# Nanobody mutations at a helix end of a DUF4936 family protein

An alanine in a loop just past the end of a helix is the most distinctive residue of the site studied here, since both the framework and CDR3 of the starting nanobody converge on it. The target is a DUF4936 family protein from Betaproteobacteria. All structures and binding effects described here are computed, and none is measured.

Target sequence: MHPGRRRLFIYYRVDAARAQDALVEVGRMQAALCAHHAGLLAELLRRPGSTDSEVTVMETYMLDAPYGIDERLQAEIEDAAAQALAGWLCGARHVEVFEPCA

Starting nanobody: QVQLVESGGGLVQAGGSLRLSCVVSGSISGTILMGWYRQAPGKQRELVAAITSKGFEVYVDSVKGRFTISKDNAKKTVYLQMNSLKPEDTADYFCNLKSAGSSFLTVWGQGTQVTVSS

Backbone model:
Amino acid sequence: MHPGRRRLFIYYRVDAARAQDALVEVGRMQAALCAHHAGLLAELLRRPGSTDSEVTVMETYMLDAPYGIDERLQAEIEDAAAQALAGWLCGARHVEVFEPCA
Amino acid sequence: QVQLVESGGGLVQAGGSLRLSCVVSGSISGTILMGWYRQAPGKQRELVAAITSKGFEVYVDSVKGRFTISKDNAKKTVYLQMNSLKPEDTADYFCNLKSAGSSFLTVWGQGTQVTVSS
């Protein structure tokens, strides 16, 4: 049995002055998602060497299951993110889907 | 190499209290979430409560105000304090650990039975 197939890699920018608050909210969002979906694993990353104006953030998601994140779970993640990030984004939220090569 | 060992289950009358313990043995970095799940006969395993490394707590609605999750980092232990127990809380209770980064692990304990009699 392989772990999940589809993984999400989601990135965006937030105002550096508010970045710490945004990261707290996203972290809490991810914890709730992972608690309610027992196989869901998530990580929150930032680009090192941030500017004094903006921080680039990445959310990652994968399932520890024989299948990946389906469209329904992806939509649930995006609905939660829309609520958690209301008013914090600088520009677009970029969602990319990948799967393990092996 | 990471193992979770639950204890503290047993038989208790409705209205009573129990405290479950989950001890982490072995070494793991990148722990993002630890929690308790339960499974009653014929039902799917469901969330009870979870806690992040920074102390953020998540509860299912049916236990809010009655159960409290907590952790002791020095003892590598997560607790579930269960107060005002009801017969519908009867289940096998499982500890869970999720880590991310290079380890990408979901670890389950063996479970501890809680039986609440009327």
């Amino acid at each position: 049995m392989h772990p999940g197939r589809r993984r999400l890699f989601i990135y965006y920018r937030v105002d550096a002055a508010r970045a710490q608050d945004a990261l707290v909210e996203v972290g809490r969002m991810q914890a709730a998602l992972c608690a309610h979906h027992a196989g869901l694993l998530a990580e929150l990353l930032r680009r090192p060497g941030s500017t004094d104006s903006e921080v680039t953030v990445m959310e990652t998601y994968m399932l520890d299951a024989p299948y990946g994140i389906d469209e329904r779970l992806q939509a649930e993640i995006e609905d939660a993110a829309a609520q958690a990030l209301a008013g914090w984004l600088c520009g677009a939220r970029h969602v990319e889907v990948f799967e393990p090569c092996a | 190499q990471v193992q979770l060992v639950e204890s503290g289950g047993g038989l208790v009358q409705a209205g009573g209290s129990l405290r479950l313990s989950c001890v982490v043995s072995g070494s793991i970095s990148g722990t993002i979430l630890m929690g308790w799940y339960r499974q009653a006969p014929g039902k799917q395993r469901e969330l009870v409560a979870a806690i992040t490394s920074k102390g953020f707590e998540v509860y299912v609605d049916s236990v809010k105000g009655r159960f409290t999750i907590s952790k002791d980092n020095a003892k590598k232990t997560v607790y579930l304090q269960m107060n005002s127990l009801k017969p519908e809380d009867t289940a096998d209770y499982f500890c869970n650990l999720k880590s991310a980064g290079s380890s990408f692990l979901t670890v389950w304990g063996q479970g501890t039975q809680v039986t609440v009699s009327s």

Numbering is sequential along each chain and follows no antibody scheme. The alanine is target Ala38, which meets binder Tyr37, Lys98 and Trp108. On the preceding helix, target Ala35 lies against binder Leu33, Leu47 and Val58, and its backbone forms a hydrogen bond with Tyr37. Each trial is compared with the parent, the best design up to that point.

## Trial 1: L33T

L33T in CDR1 is predicted to bind much more weakly. Leu33 rests on target Cys34 and Ala35, whereas the threonine variant has no reliable bound model. A shorter, more polar side chain probably covers this nonpolar patch poorly.

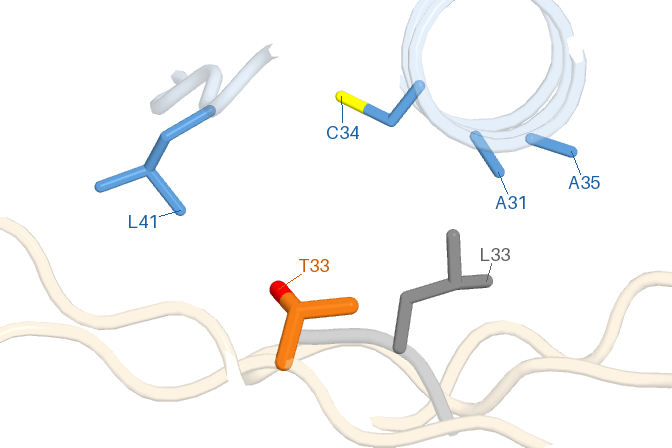
L33T near target Ala31, Cys34, Ala35 and Leu41, with the old side chain gray, the new one orange and target residues blue. These views use one predicted model apiece and draw its polar contacts as dashes; some don't hold up in repeat predictions, and the text doesn't count them.

## Trial 2: F56E

With F56E in CDR2, predicted binding is sharply reduced. Phe56 lies against target Arg28 and Ala31, and the mutant cannot be placed with confidence. Glutamate could in principle pair with arginine, but that apparently does not replace a flat ring against the helix.

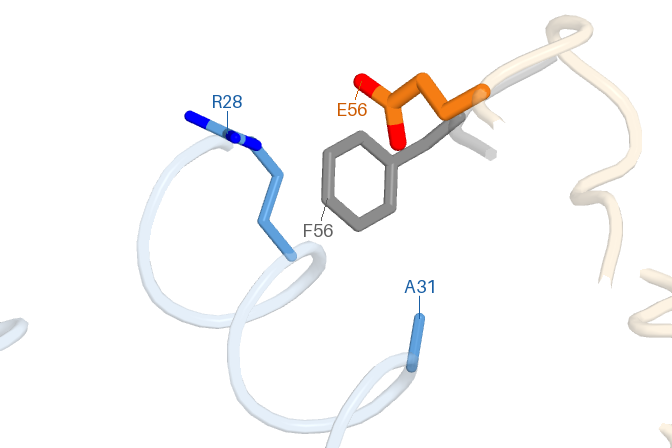
F56E with target Arg28 and Ala31.

## Trial 3: T52R

T52R in CDR2 makes the modelled interaction far weaker. Thr52 only grazes target Ala31, and no dependable complex emerges with arginine. The long, charged side chain may lack room beside the helix.

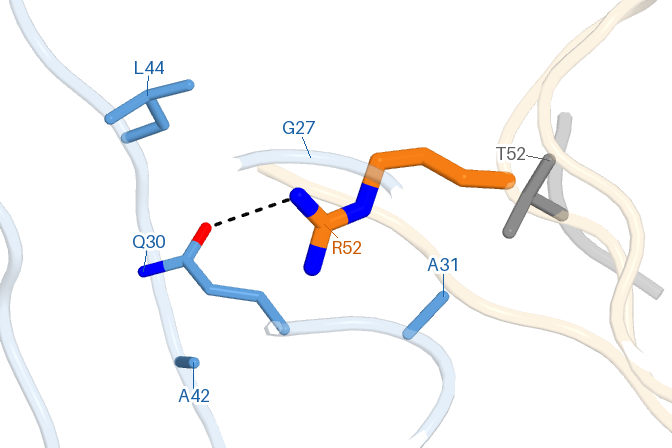
T52R with target Gly27, Gln30, Ala31, Ala42 and Leu44.

## Trial 4: A100L

A100L in CDR3 leaves predicted binding essentially unchanged. Ala100 contacts target Glu43; leucine keeps that contact and reaches Leu41, while binder Tyr37 gains packing on target Ala35. The added contact brings no evident benefit, and the mutation is dropped.

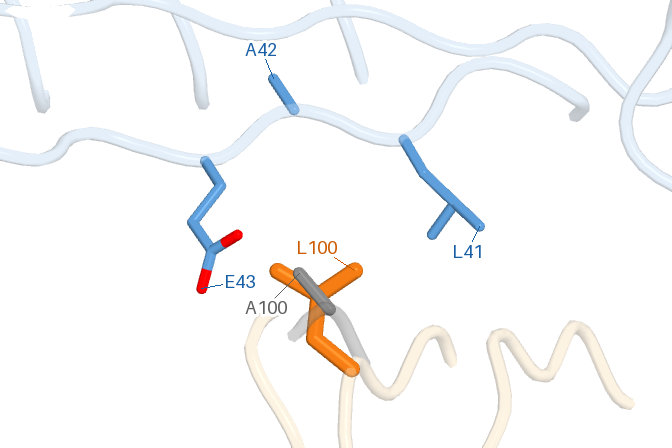
A100L with target Leu41, Ala42 and Glu43.

## Trial 5: G101S, L105I and T106S

Together, G101S, L105I and T106S in CDR3 are predicted to bind about as well as the parent. Positions 101 and 105 still only skim target Glu43 and Leu41, respectively. Ser106 touches target Asp64 but lacks the hydrogen bond that Thr106 makes to it. Individual effects could be small or could cancel, and the set is not kept.

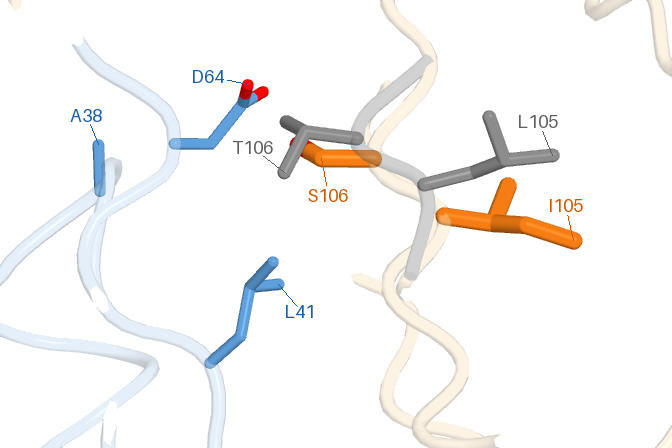
T106S and L105I with target Ala38, Leu41 and Asp64.

## Trial 6: F56S

The modelled interaction gets much weaker with F56S. Serine makes no lasting contact with the target, so the packing of Phe56 on target Arg28 and Ala31 is lost. Taken with F56E, this suggests that the position needs a broad nonpolar surface.

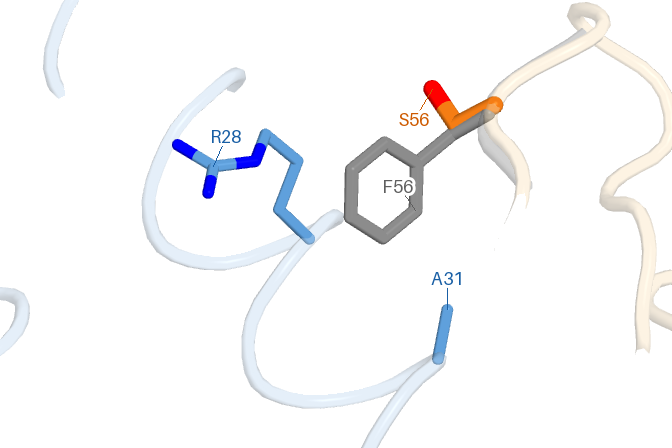
F56S with target Arg28 and Ala31.

## Trial 7: K98Y

K98Y in CDR3 greatly reduces predicted binding. Lys98 contacts target Cys34, Ala38 and Leu41 and donates a hydrogen bond to the Ala38 backbone; with tyrosine, the binding geometry becomes uncertain. Helix ends expose carbonyl oxygens that suit a flexible, positively charged donor, a role that a rigid, neutral ring probably cannot fill.

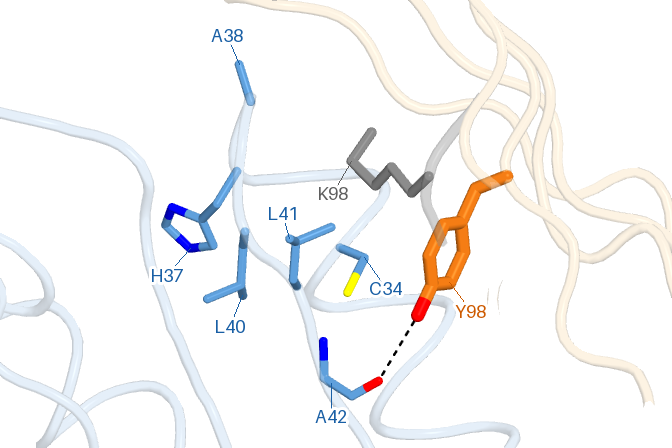
K98Y with target Cys34, His37, Ala38, Leu40, Leu41 and Ala42.

## Trial 8: A100Y

The A100Y variant is predicted to bind far more weakly. Tyrosine settles on target Leu41 and Ala42 and gives up alanine's contact with Glu43. Since leucine is tolerated here, the larger, stiffer ring may disturb how CDR3 sits on the strand.

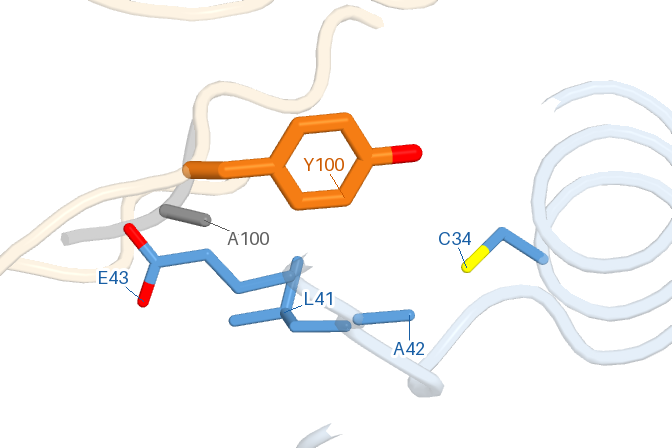
A100Y with target Cys34, Leu41, Ala42 and Glu43.

## Trial 9: T52F

Predicted binding falls steeply with T52F. The light touch of Thr52 on target Ala31 gives way to a complex that cannot be modelled reliably. Arginine and phenylalanine differ in chemistry but share this outcome, which points to size as the likely problem.

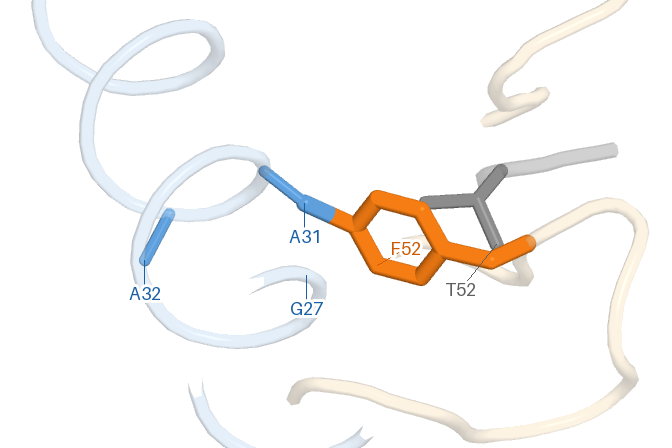
T52F with target Gly27, Ala31 and Ala32.

## Trial 10: A50G

A50G in CDR2 weakens the modelled interaction severely. Ala50 makes only marginal contact with target Ala35, yet the glycine variant has no well-defined bound position. That contact hardly explains the loss; glycine may leave a cavity or loosen the binder's backbone.

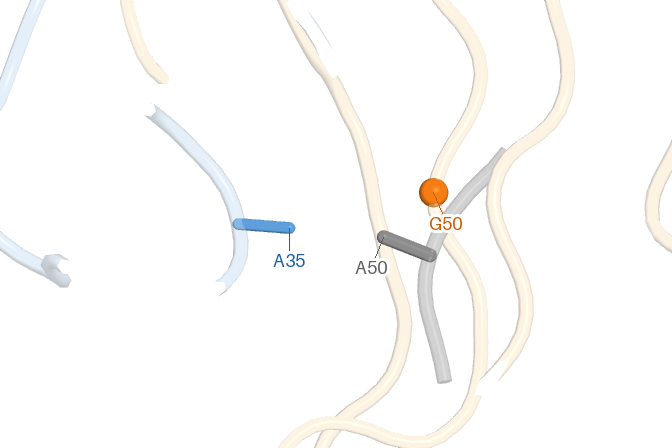
A50G with target Ala35.

## Trial 11: L105I

L105I alone is predicted to bind more tightly and becomes the new parent. Leucine and isoleucine both just brush target Leu41, so the contacts do not explain the gain. Branching near the backbone may help shape CDR3. In trial 5, the accompanying mutations may have masked this benefit.

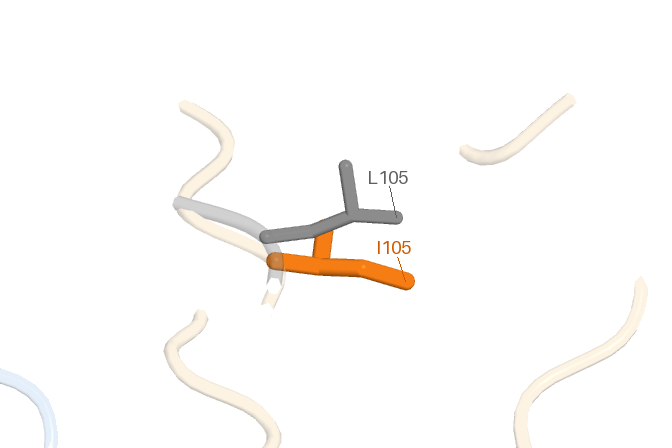
L105I, with no target residue close enough to be drawn.

## Trial 12: I32H, S103R and T106N

Predicted binding is improved by I32H in CDR1 combined with S103R and T106N in CDR3, and all three are carried forward. His32 loses the faint contact of Ile32 with target Ala42, and neither serine nor arginine at 103 steadily touches the target. Asn106 keeps a hydrogen bond to target Asp64 and adds packing against it.

Elsewhere, binder Thr31, Thr52 and Phe56 gain packing on target Glu43, Ala31 and Val24, respectively. Binder Leu33 loses its packing on Ala35, and Lys98 its packing on Cys34 and Leu41. No single mutation can be credited with the gain.

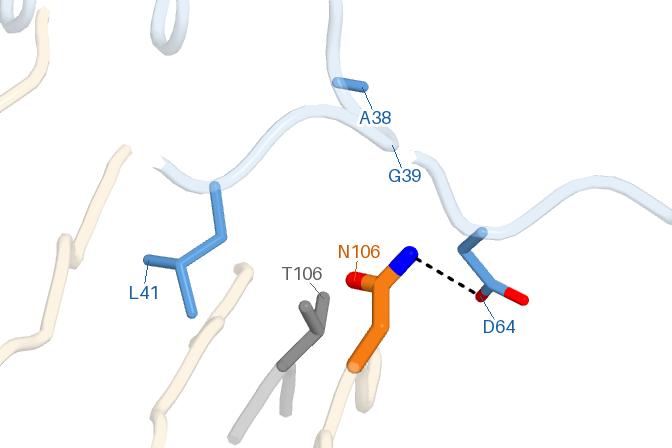
T106N with target Ala38, Gly39, Leu41 and Asp64.

## Trial 13: K54Q

K54Q in CDR2 makes no appreciable difference to predicted binding. Lys54 has no persistent target contact, and glutamine only grazes target Gly27, as might be expected at the rim of an interface. The parent keeps its lysine.

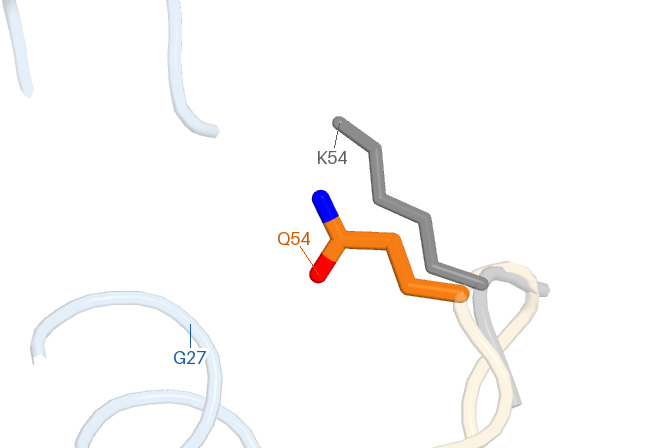
K54Q with target Gly27.

## Trial 14: F104Y

With F104Y in CDR3, the modelled interaction stays about as strong. Phe104 lies on target Leu41, Met62 and Asp64, whereas tyrosine keeps Met62 and shifts toward Met1 and Pro3. Binder Leu33 regains Ala35, and Lys98 trades Gly39 and Leu40 for Cys34 and Leu41, while binder Thr31 loses Glu43. These exchanges appear to balance, and the mutation is not retained.

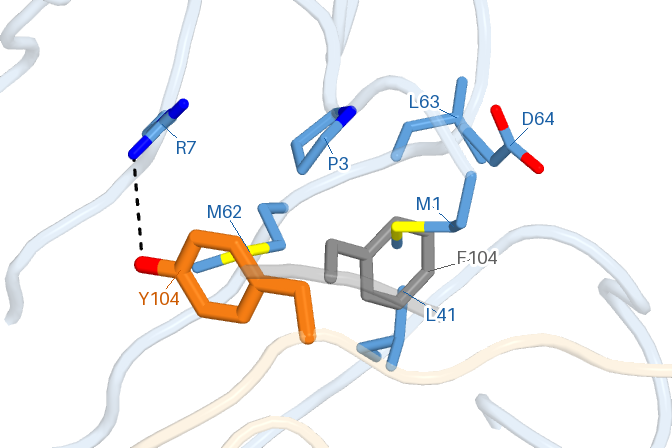
F104Y with target Met1, Pro3, Arg7, Leu41, Met62, Leu63 and Asp64.

## Trial 15: F104V

The modelled interaction gets stronger with F104V, which joins the parent. Valine contacts target Met1 in place of Leu41, Met62 and Asp64. Binder Leu33 recovers Ala35 and Lys98 recovers Cys34 and Leu41, while the packing that Thr31, Thr52 and Phe56 gained in trial 12 disappears.

The smaller side chain may let CDR3 sit more comfortably at the helix end. F104Y restores the same Leu33 and Lys98 contacts without a gain, however, so they cannot be the whole explanation.

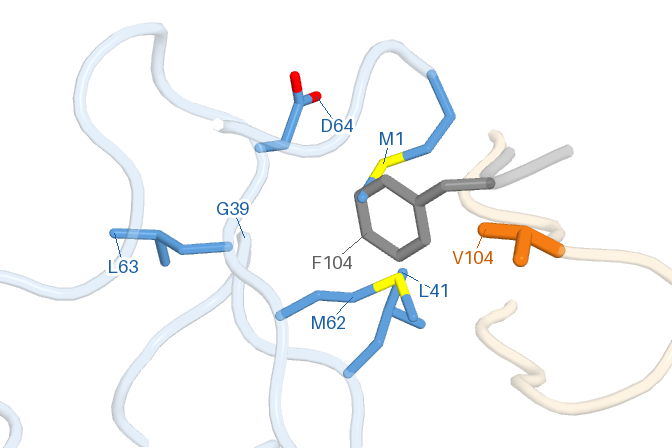
F104V with target Met1, Gly39, Leu41, Met62, Leu63 and Asp64.

## Trial 16: K54Q

On the parent carrying Val104, K54Q is predicted to bind more weakly and is discarded. Neither lysine nor glutamine holds a contact with the target, so the contacts offer no explanation. The same mutation is neutral in trial 13, suggesting that its effect depends on the rest of the design.

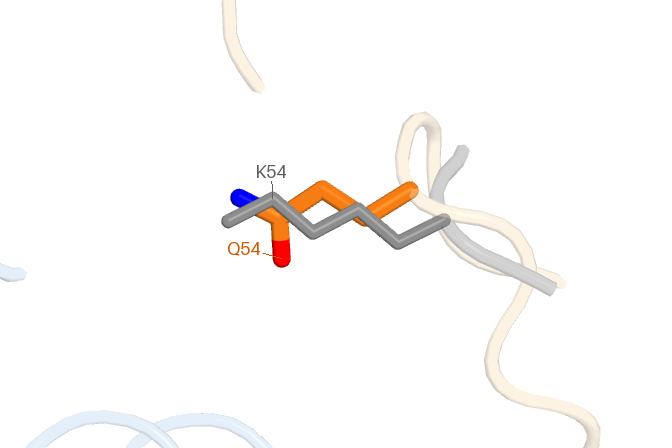
K54Q, with no target residue close enough to be drawn.

## The resulting design

The best design comes from trial 15 and carries I32H, S103R, F104V, L105I and T106N. It is predicted to bind far more tightly than the starting nanobody, with a confidently modelled interface.

Final sequence: QVQLVESGGGLVQAGGSLRLSCVVSGSISGTHLMGWYRQAPGKQRELVAAITSKGFEVYVDSVKGRFTISKDNAKKTVYLQMNSLKPEDTADYFCNLKSAGSRVINVWGQGTQVTVSS

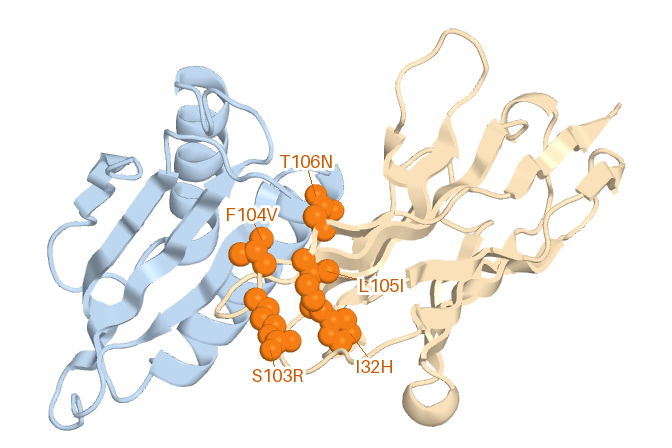
The whole final complex, with the target pale blue, the binder pale orange and side chains that differ from the start as orange spheres.

## What this target wants from a binder

The predictions favor a binder that covers the target's alanine-rich helix with nonpolar side chains and offers hydrogen bonds to the backbone at its end. In the final model, binder Lys98 bonds to the backbone of target Cys34, His37, Ala38 and Leu40. Binder Leu33 covers Cys34 and Ala35, and Phe56 lays its ring against Arg28 and Ala31. Binder Tyr37, Leu47, Val58 and Trp108 complete the surface around target Ala35 and Ala38, although no trial varies them.

In CDR3, the predictions favor branched aliphatic residues, with valine at 104 beside target Met1 and isoleucine at 105. Asn106 ends up contacting Met1 and bonding to the Ala38 backbone, but its benefit is seen only together with His32 and Arg103.

The models argue against smaller or polar replacements for Leu33 and Phe56, tyrosine at 98 or 100, bulky residues at 52 and glycine at 50. Lysine is the safer choice at 54. Overall, they favor a close fit around the helix end over larger side chains that simply reach more of the target.